# Side-chain replacements in an antibody Fv against a HypC/HybG/HupF chaperone

The site on this bacterial hydrogenase formation chaperone of the HypC/HybG/HupF family mixes arginines and acidic residues with small hydrophobic side chains. A binder must cover the nonpolar surface while compensating the charged groups for the water they lose.

Target sequence: MCLGVPGRIVAIRDAARALAIVDMGGVRREVNILCILDDDRAAVDCVGDWVLVHVGFAMSRIDEGEARRTLALLAEMGEGTEDDS

Starting Fv: VH: DVQLQESGPSLVKPSQTLSLTCSVTGDSITSDGWSWIRKFPGNRLEYMGYVGFDGDADYNPSLKSRISITRDTSKNQYYLDLNSVTTEDTATYYCANLIDGYWGQGTLVTVSA VL: DIVLTQSPATLSVTPGNSVSLSCRASQSVSGLLHWYQQKSHESPRLLIKFATQSASGIPSRFSGSGSGTDFTLSINSVETEDFGMYFCQQAYQGPYTFGGGTKLEIK

Here is the predicted structure of the unmutated complex.
């Protein structure tokens, strides 16, 4: 089971290449968002969305509550824990 | 508040390398991406490229053989090098964060024999 | 490269009147278009992002509309501080490009 890191899409880097800028805990990274695009949402409509990021890819959209809970869990795990992470 | 300031020579001779520095305060350059833009006489703006949070750069293809954008995280600075300049490179050069709309004041660089 | 064509090149207006500035893209940029103001001897100032969203601290008299290829910046009740250059910029694909600008000047 891969643990995704929550981030928020703050900009589009290149829509044709499905590249966005995602704010992940105060660091803005280039992330491929192809897996969360679909025919009824333009890339611009994804700005502001929360996503789970794994290895430079946005794997799913999540709501803000899920994102905050996941961030809180990750903060707890960061204190010396090595559970599959 | 994030602030950007360009520095470097205001006059460069043809065939030389134009080298500029952007000093960033109010944020770490490792937490975002940072761009260079230039404005030619006549008000034409050209995006030159950026350097990302991880130090990788992406360039305008029109400049790719001549341009390098790098950074020094210990000084919180990033840099523009433009090789083999001609008088057509005379412009006001800006450093910027295009996501949040922070721009330096700009520096005029004249390329003249 | 995506070409952005701004019109008119110059727009003369009496303060208090409203104006609209046009930006047309050579291909669809979806809603990934930004508007900047640049006054003499100043750097560009971000006004509108993503075609319609006001940037932080921008007066409500500025608004943006459009999608795809045709975009409009509207300024309701122009104030004397609004005179200067206005540029659109696409953020749809690299390399990012800017329009040629519209000069807003006092009539």
């Amino acid at each position: 089971m891969c643990l995704g890191v929550p981030g928020r899409i703050v900009a589009i880097r290149d829509a044709a290449r499905a590249l966005a800028i995602v704010d992940m805990g105060g660091v803005r990274r280039e992330v491929n968002i192809l897996c969360i695009l679909d025919d009824d949402r333009a890339a611009v409509d994804c700005v502001g969305d929360w996503v789970l990021v794994h290895v430079g890819f946005a794997m799913s959209r999540i709501d803000e509550g899920e994102a905050r809970r996941t961030l809180a869990l990750l903060a707890e795990m960061g204190e010396g824990t090595e559970d599959d992470s | 508040d994030v602030q950007l300031q360009e520095s470097g020579p205001s006059l460069v001779k043809p065939s030389q390398t134009l080298s500029l520095t952007c000093s960033v305060t109010g944020d770490s350059i490792t937490s975002d991406g940072w761009s260079w833009i230039r404005k030619f006489p006549g008000n034409r703006l050209e995006y030159m490229g950026y350097v990302g949070f991880d130090g990788d750069a992406d360039y305008n293809p029109s400049l790719k053989s001549r341009i390098s954008i790098t950074r020094d995280t210990s000084k919180n600075q990033y840099y523009l090098d433009l090789n083999s300049v001609t008088t057509e490179d005379t412009a006001t050069y800006y450093c910027a964060n295009l996501i949040d709309g922070y721009w330096g004041q700009g520096t005029l660089v004249t390329v003249s024999a | 490269d995506i070409v952005l064509t701004q019109s008119p090149a110059t727009l003369s207006v009496t303060p208090g009147n409203s104006v609209s500035l046009s930006c047309r893209a050579s291909q669809s940029v979806s809603g990934l278009l930004h508007w900047y103001q640049q006054k003499s001897h100043e750097s560009p100032r971000l006004l509108i992002k993503f075609a319609t969203q006001s940037a932080s601290g921008i007066p409500s008299r500025f608004s943006g509309s459009g999608s795809g290829t045709d975009f409009t910046l509207s300024i309701n009740s122009v104030e004397t501080e609004d005179f200067g250059m206005y540029f659109c910029q696409q953020a749809y694909q690299g390399p990012y490009t800017f329009g040629g600008g519209t000069k807003l000047e006092i009539k």

Nothing was measured in a laboratory: structures were modelled, and each effect was judged from a computed score. Numbering is sequential along each chain. Binder residues are labelled heavy or light, and unlabelled residues belong to the target.

In the starting model, heavy Asp32 and Asp100 paired with target Arg28, while heavy Tyr47, Tyr50 and Asp58 and light Tyr96 surrounded target Arg13. Heavy Ile99, heavy Phe53, light Leu32 and light Phe50 covered hydrophobic patches.

## Light Gln93Met

Light Gln93Met, in CDR-L3, was inferior to the starting design by the score and was dropped. The glutamine had grazed Asp14 and Ala16, whereas methionine grazed Ile12 and Val44. The change of neighbours suggests a shifted pose, but such faint contacts explain little.

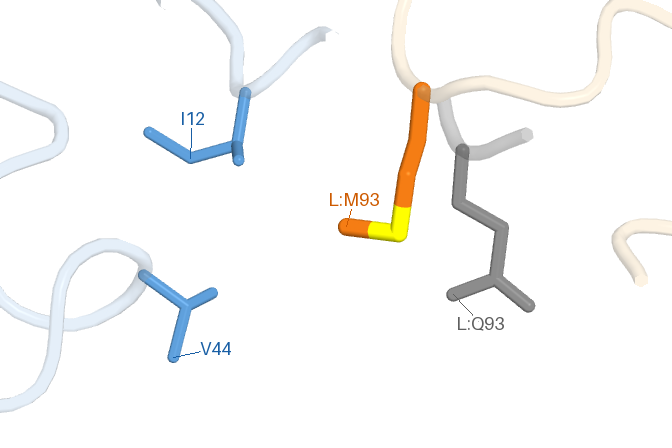
Light Gln93Met near Ile12 and Val44, with the old binder laid onto the new pose (old side chain gray, new orange, target residues blue). These views use one predicted model apiece and draw its polar contacts as dashes; some don't hold up in repeat predictions, and the text doesn't count them.

## Heavy Asp32Glu

The predicted effect of heavy Asp32Glu was strongly negative. This CDR-H1 residue kept its packing and salt bridge with Arg28, but the backbone hydrogen bond from heavy Ser31 to Arg28 disappeared, as did the bridge from heavy Asp58 to Arg13. Heavy Phe53 gained contact with Glu30. The extra methylene probably preserved the local ion pair by displacing the binder.

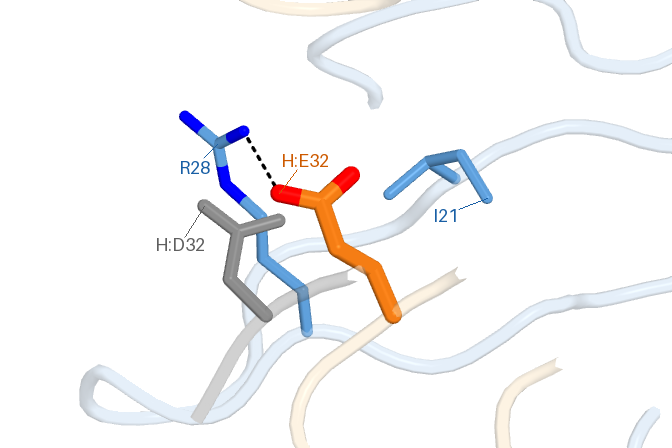
Heavy Asp32Glu beside Ile21 and Arg28.

## Light Gly31Pro/Tyr92Met

Light Gly31Pro/Tyr92Met was expected to hurt greatly. Light Gly31 in CDR-L1 had only brushed Val44, while light Tyr92 in CDR-L3 had rested against Ala15 and shared a backbone hydrogen bond with it. The mutant could not be placed reliably. Proline's restricted backbone, the missing ring, or both could be responsible.

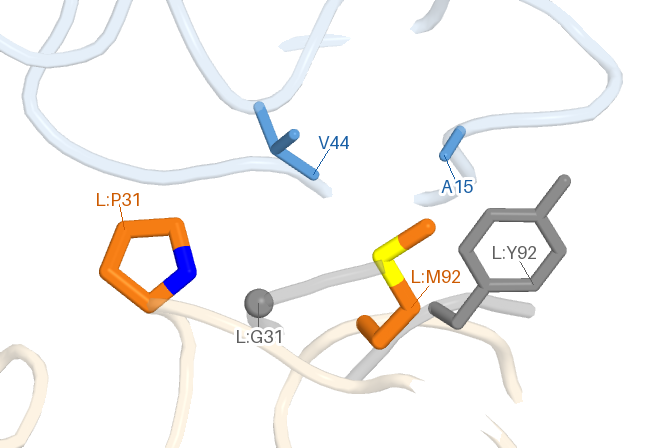
Light Gly31Pro/Tyr92Met with Ala15 and Val44.

## Heavy Tyr50Thr

Heavy Tyr50Thr, in CDR-H2, was predicted to be very harmful. The tyrosine had lain against Arg13, and without it the binding mode became uncertain. An aromatic ring offers arginine a broad, electron-rich surface that the short threonine probably could not supply.

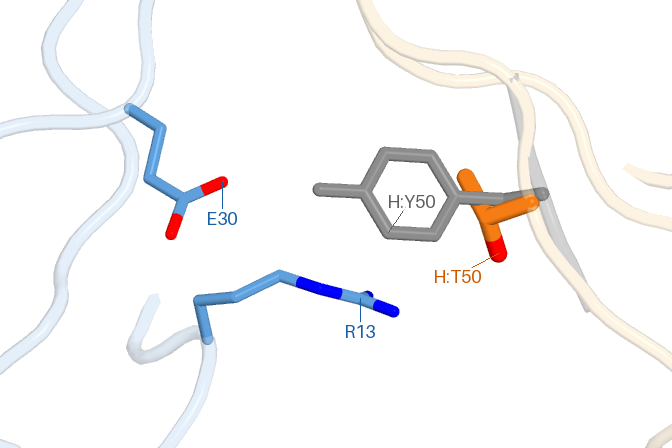
Heavy Tyr50Thr laid onto the earlier pose, near Arg13 and Glu30.

## Heavy Thr30Ala/light Leu32Ala

Heavy Thr30Ala/light Leu32Ala was predicted to be harmless but was not retained. Heavy position 30 lost a marginal contact with Val27, and light position 32 went from covering Ile12 and Val44 to skimming Val44. New packing may have compensated: heavy Phe53 met Glu30, light Phe50 met Ala11, and light Tyr92 met Val44.

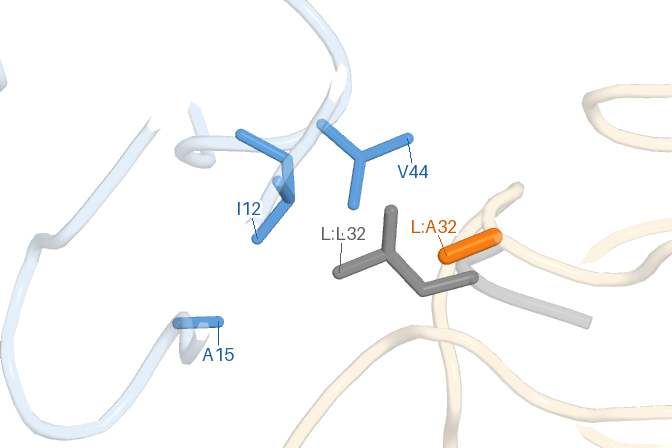
Light Leu32Ala with Ile12, Ala15 and Val44.

## Light Gly94Asn

Light Gly94Asn had a positive predicted effect and replaced the starting design as the running best. The CDR-L3 glycine had hydrogen-bonded to Asp14 through its backbone, whereas asparagine bonded to Arg13. Heavy Asp58 also gained a salt bridge with Arg17, and light Ser30 a hydrogen bond to the Ala43 backbone. An amide that accepts hydrogen bonds plausibly suited this arginine-rich stretch.

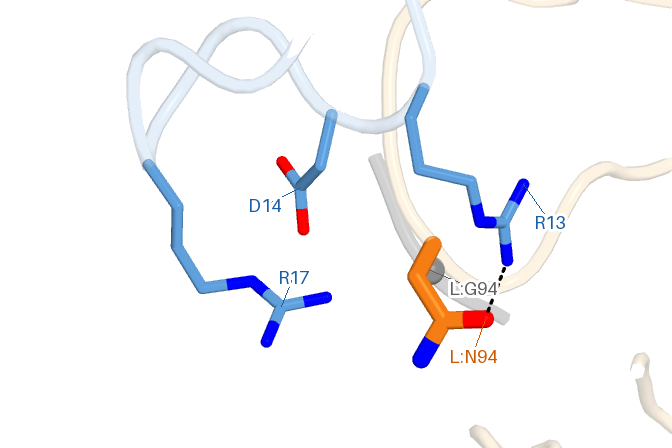
Light Gly94Asn among Arg13, Asp14 and Arg17.

## Light Gln93Met with light Asn94 present

On this background, light Gln93Met was neutral by the score and was not kept. Both side chains made only glancing contact with the stretch from Arg13 to Ala16. The earlier penalty therefore seemed to depend on the neighbouring loop sequence.

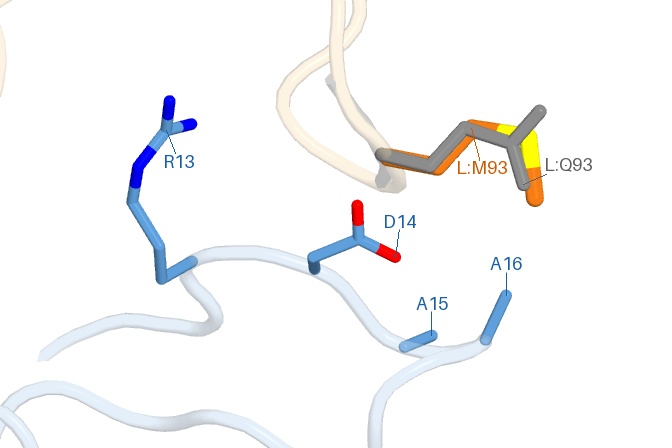
Light Gln93Met alongside Arg13, Asp14, Ala15 and Ala16.

## Light Ser30Ala

Light Ser30Ala was expected to make little difference, and the running best stood. This CDR-L1 position exchanged hydrogen bonds to the backbone of Ala43 and Val44 for nonpolar contact with Val44. Light Leu32 left Ala43, while heavy Phe53 gained contact with Val27. The hydroxyl appeared dispensable, perhaps because packing offset its loss.

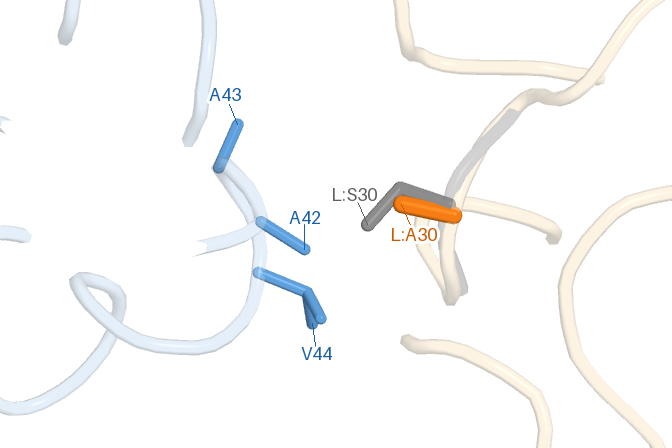
Light Ser30Ala near Ala42, Ala43 and Val44.

## Light Ser30Gly/Gln93Met

Light Ser30Gly/Gln93Met was superior by the score, and both replacements were carried forward. Glycine gave up the serine's hydrogen bonds and hardly reached Val44, while light position 93 remained peripheral. Light Tyr92 gained packing against Val44 and light Asn94 against Asp14, as light Leu32 released Ala43 and light Phe50 released Val44. Because methionine alone had been neutral, the gain probably required the glycine, which may have let the loops resettle. Whether glycine alone would suffice was not tested.

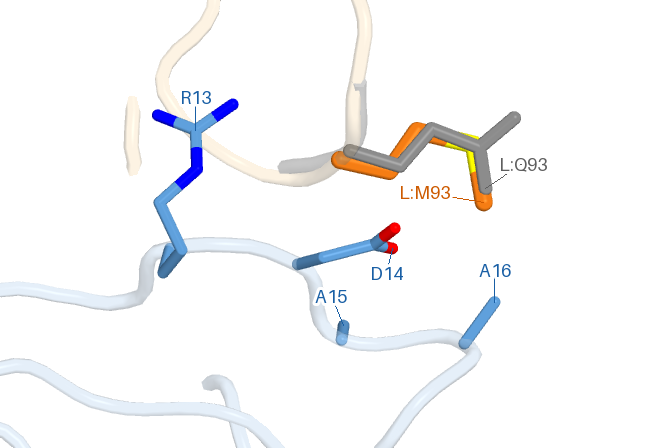
Light Gln93Met in the double mutant, with Arg13 through Ala16.

## Light Tyr92Leu/Tyr96Glu

For light Tyr92Leu/Tyr96Glu, the predicted effect was sharply negative. Light Tyr92 had covered Ala15 and Val44, and light Tyr96 had hydrogen-bonded to the Ile12 backbone and to Arg13, against which it also packed. No dependable pose remained. A potential charge partner for Arg13 apparently could not make up for removing both CDR-L3 rings, although their separate costs were unresolved.

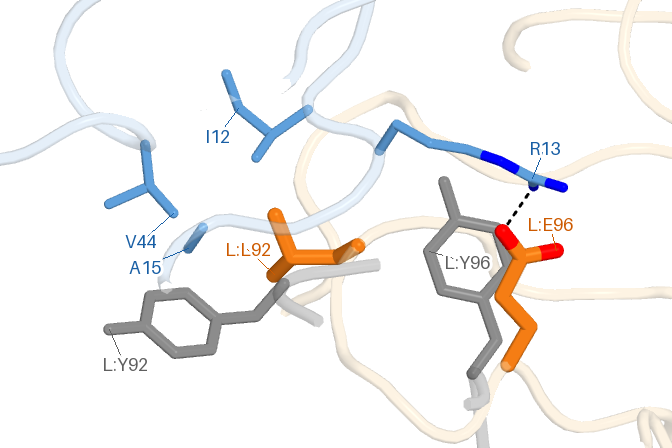
Light Tyr92Leu/Tyr96Glu with Ile12, Arg13, Ala15 and Val44.

## Light Leu32Val/Met93Leu

Light Leu32Val/Met93Leu was far inferior by the score. Light Leu32 had contacted Ile12 and Val44, light Met93 had scarcely engaged the target, and the mutant's placement was uncertain. Lost bulk is an incomplete explanation, since an earlier mutant tolerated alanine at light position 32. Altered branching at either position may have disturbed the loops.

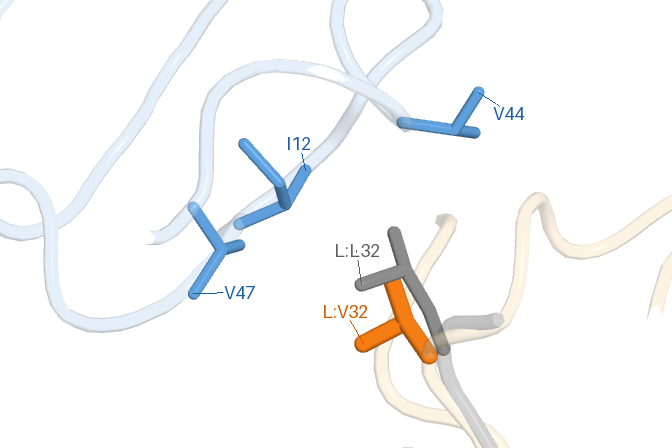
Light Leu32Val laid onto the earlier pose, beside Ile12, Val44 and Val47.

## Heavy Ser31Gln/light Gly30Met/light Tyr96Gly

Heavy Ser31Gln/light Gly30Met/light Tyr96Gly was expected to hurt severely. The original residues had respectively bonded to the Arg28 backbone, brushed Val44, and engaged Ile12 and Arg13. The mutant gave no trustworthy complex. Removing the tyrosine or crowding light position 30 could explain this, but no replacement was isolated.

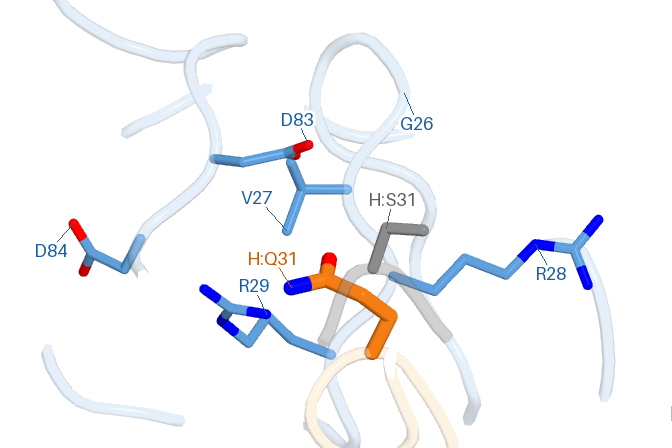
Heavy Ser31Gln with Gly26, Val27, Arg28 and Arg29.

## Heavy Asp32Tyr/light Leu32Asn/light Tyr96Ile

Heavy Asp32Tyr/light Leu32Asn/light Tyr96Ile was predicted to be highly harmful. It removed a charge partner of Arg28, put a polar amide where leucine had met Ile12 and Val44, and deleted the hydroxyl near Ile12 and Arg13. Any of these might have contributed, and the pose was too uncertain to assign new contacts.

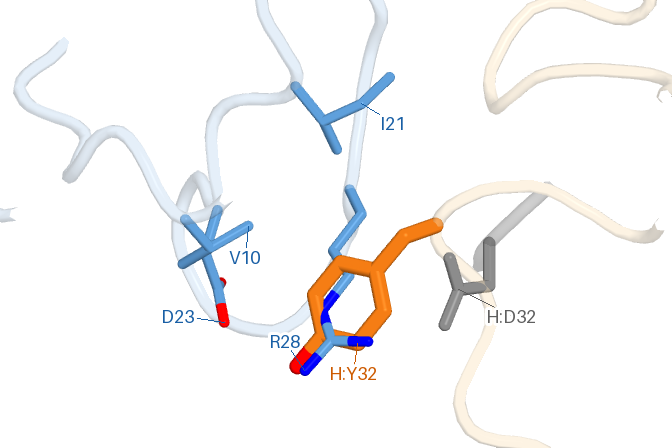
Heavy Asp32Tyr laid onto the earlier pose, near Val10, Ile21, Asp23 and Arg28.

## Light Gly30Arg

Light Gly30Arg had a large negative predicted effect. Glycine had sat at the edge of Val44, and with arginine the model found no convincing arrangement. Serine, alanine and glycine had all been accommodated, suggesting that a long cationic chain fitted poorly beside this largely nonpolar patch.

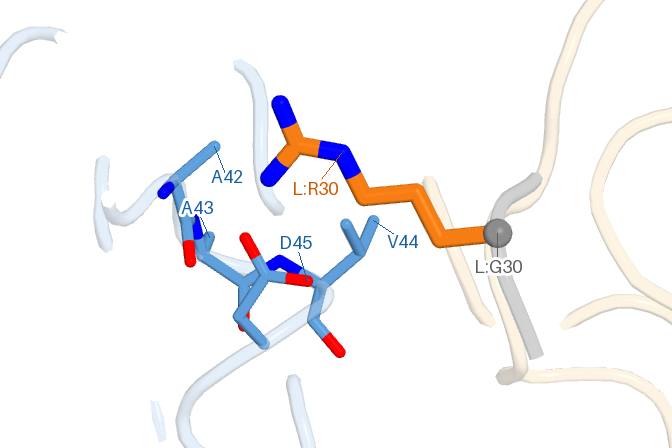
Light Gly30Arg laid onto the earlier pose, with Ala42, Ala43, Val44 and Asp45.

## Light Tyr92Thr

By the score, light Tyr92Thr was greatly inferior to the running best. Tyrosine had spanned Ala15 and Val44 while bonding to the Ala15 backbone, and the mutant had no reliable orientation. Threonine could in principle keep that bond, so the missing ring was the likelier cause, consistent with the methionine and leucine double mutants.

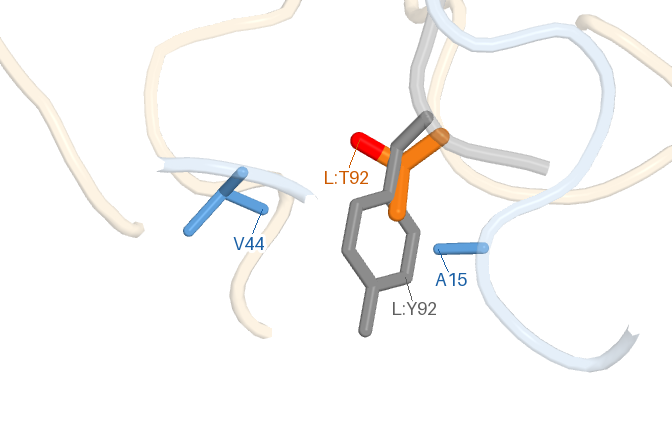
Light Tyr92Thr laid onto the earlier pose, next to Ala15 and Val44.

## Heavy Gly52Asp/heavy Phe53Val/light Asn94Asp

Heavy Gly52Asp/heavy Phe53Val/light Asn94Asp was expected to help and became the running best. In CDR-H2, heavy position 52 had no stable target contact before or after. Heavy Val53 packed against Val27 as well as the phenylalanine's partner, Arg29, and heavy Asp54 gained a salt bridge with Arg29. Light Asp94 exchanged the amide's hydrogen bond for salt bridges with Arg13 and Arg17, while staying against the like-charged Asp14. Better charge pairing plausibly outweighed that repulsion, although no single replacement could be credited.

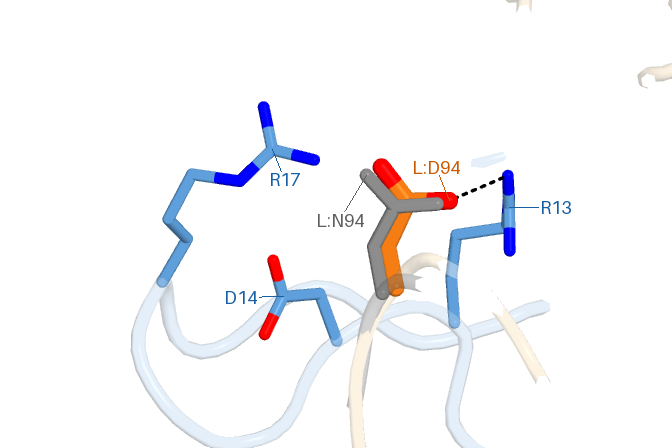
Light Asn94Asp with Arg13, Asp14 and Arg17.

## The final design and what the target favored

This last mutant was the overall best, combining heavy Gly52Asp/Phe53Val with light Ser30Gly/Gln93Met/Gly94Asp. It was far superior to the start by the score, and its interface was confidently modelled.

Final Fv: VH: DVQLQESGPSLVKPSQTLSLTCSVTGDSITSDGWSWIRKFPGNRLEYMGYVDVDGDADYNPSLKSRISITRDTSKNQYYLDLNSVTTEDTATYYCANLIDGYWGQGTLVTVSA VL: DIVLTQSPATLSVTPGNSVSLSCRASQSVGGLLHWYQQKSHESPRLLIKFATQSASGIPSRFSGSGSGTDFTLSINSVETEDFGMYFCQQAYMDPYTFGGGTKLEIK

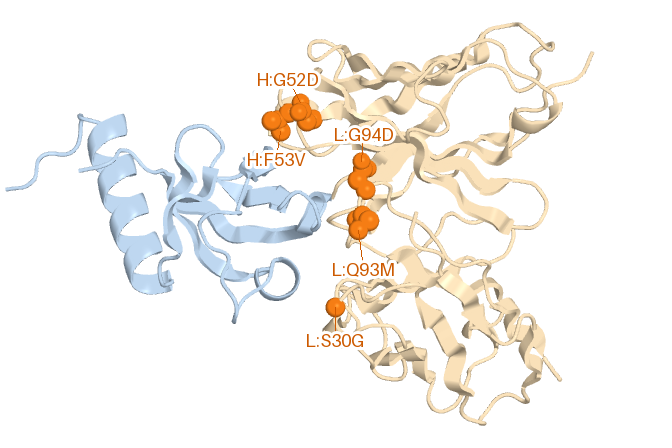
The final complex, with the target pale blue, the binder pale orange and side chains that differ from the start as orange spheres.

The predictions favored carboxylates placed against the target's arginines: heavy Asp32 and Asp100 at target Arg28, heavy Asp54 at Arg29, heavy Asp58 at Arg13, and light Asp94 at Arg13 and Arg17. Reach mattered as well as charge, since even glutamate at heavy position 32 was heavily penalized.

They also favored tyrosine at heavy position 50 against Arg13 and at light position 92 across Ala15 and Val44. Light Tyr96 appeared worth keeping, though it was only replaced in combinations. Heavy Ile99, heavy Val53, light Leu32 and light Phe50 supplied nonpolar cover in the model, but none was tested singly. Light position 30 was best kept small. The predictions argued against stripping the interface tyrosines, lengthening heavy Asp32, or placing a long charged side chain at light position 30.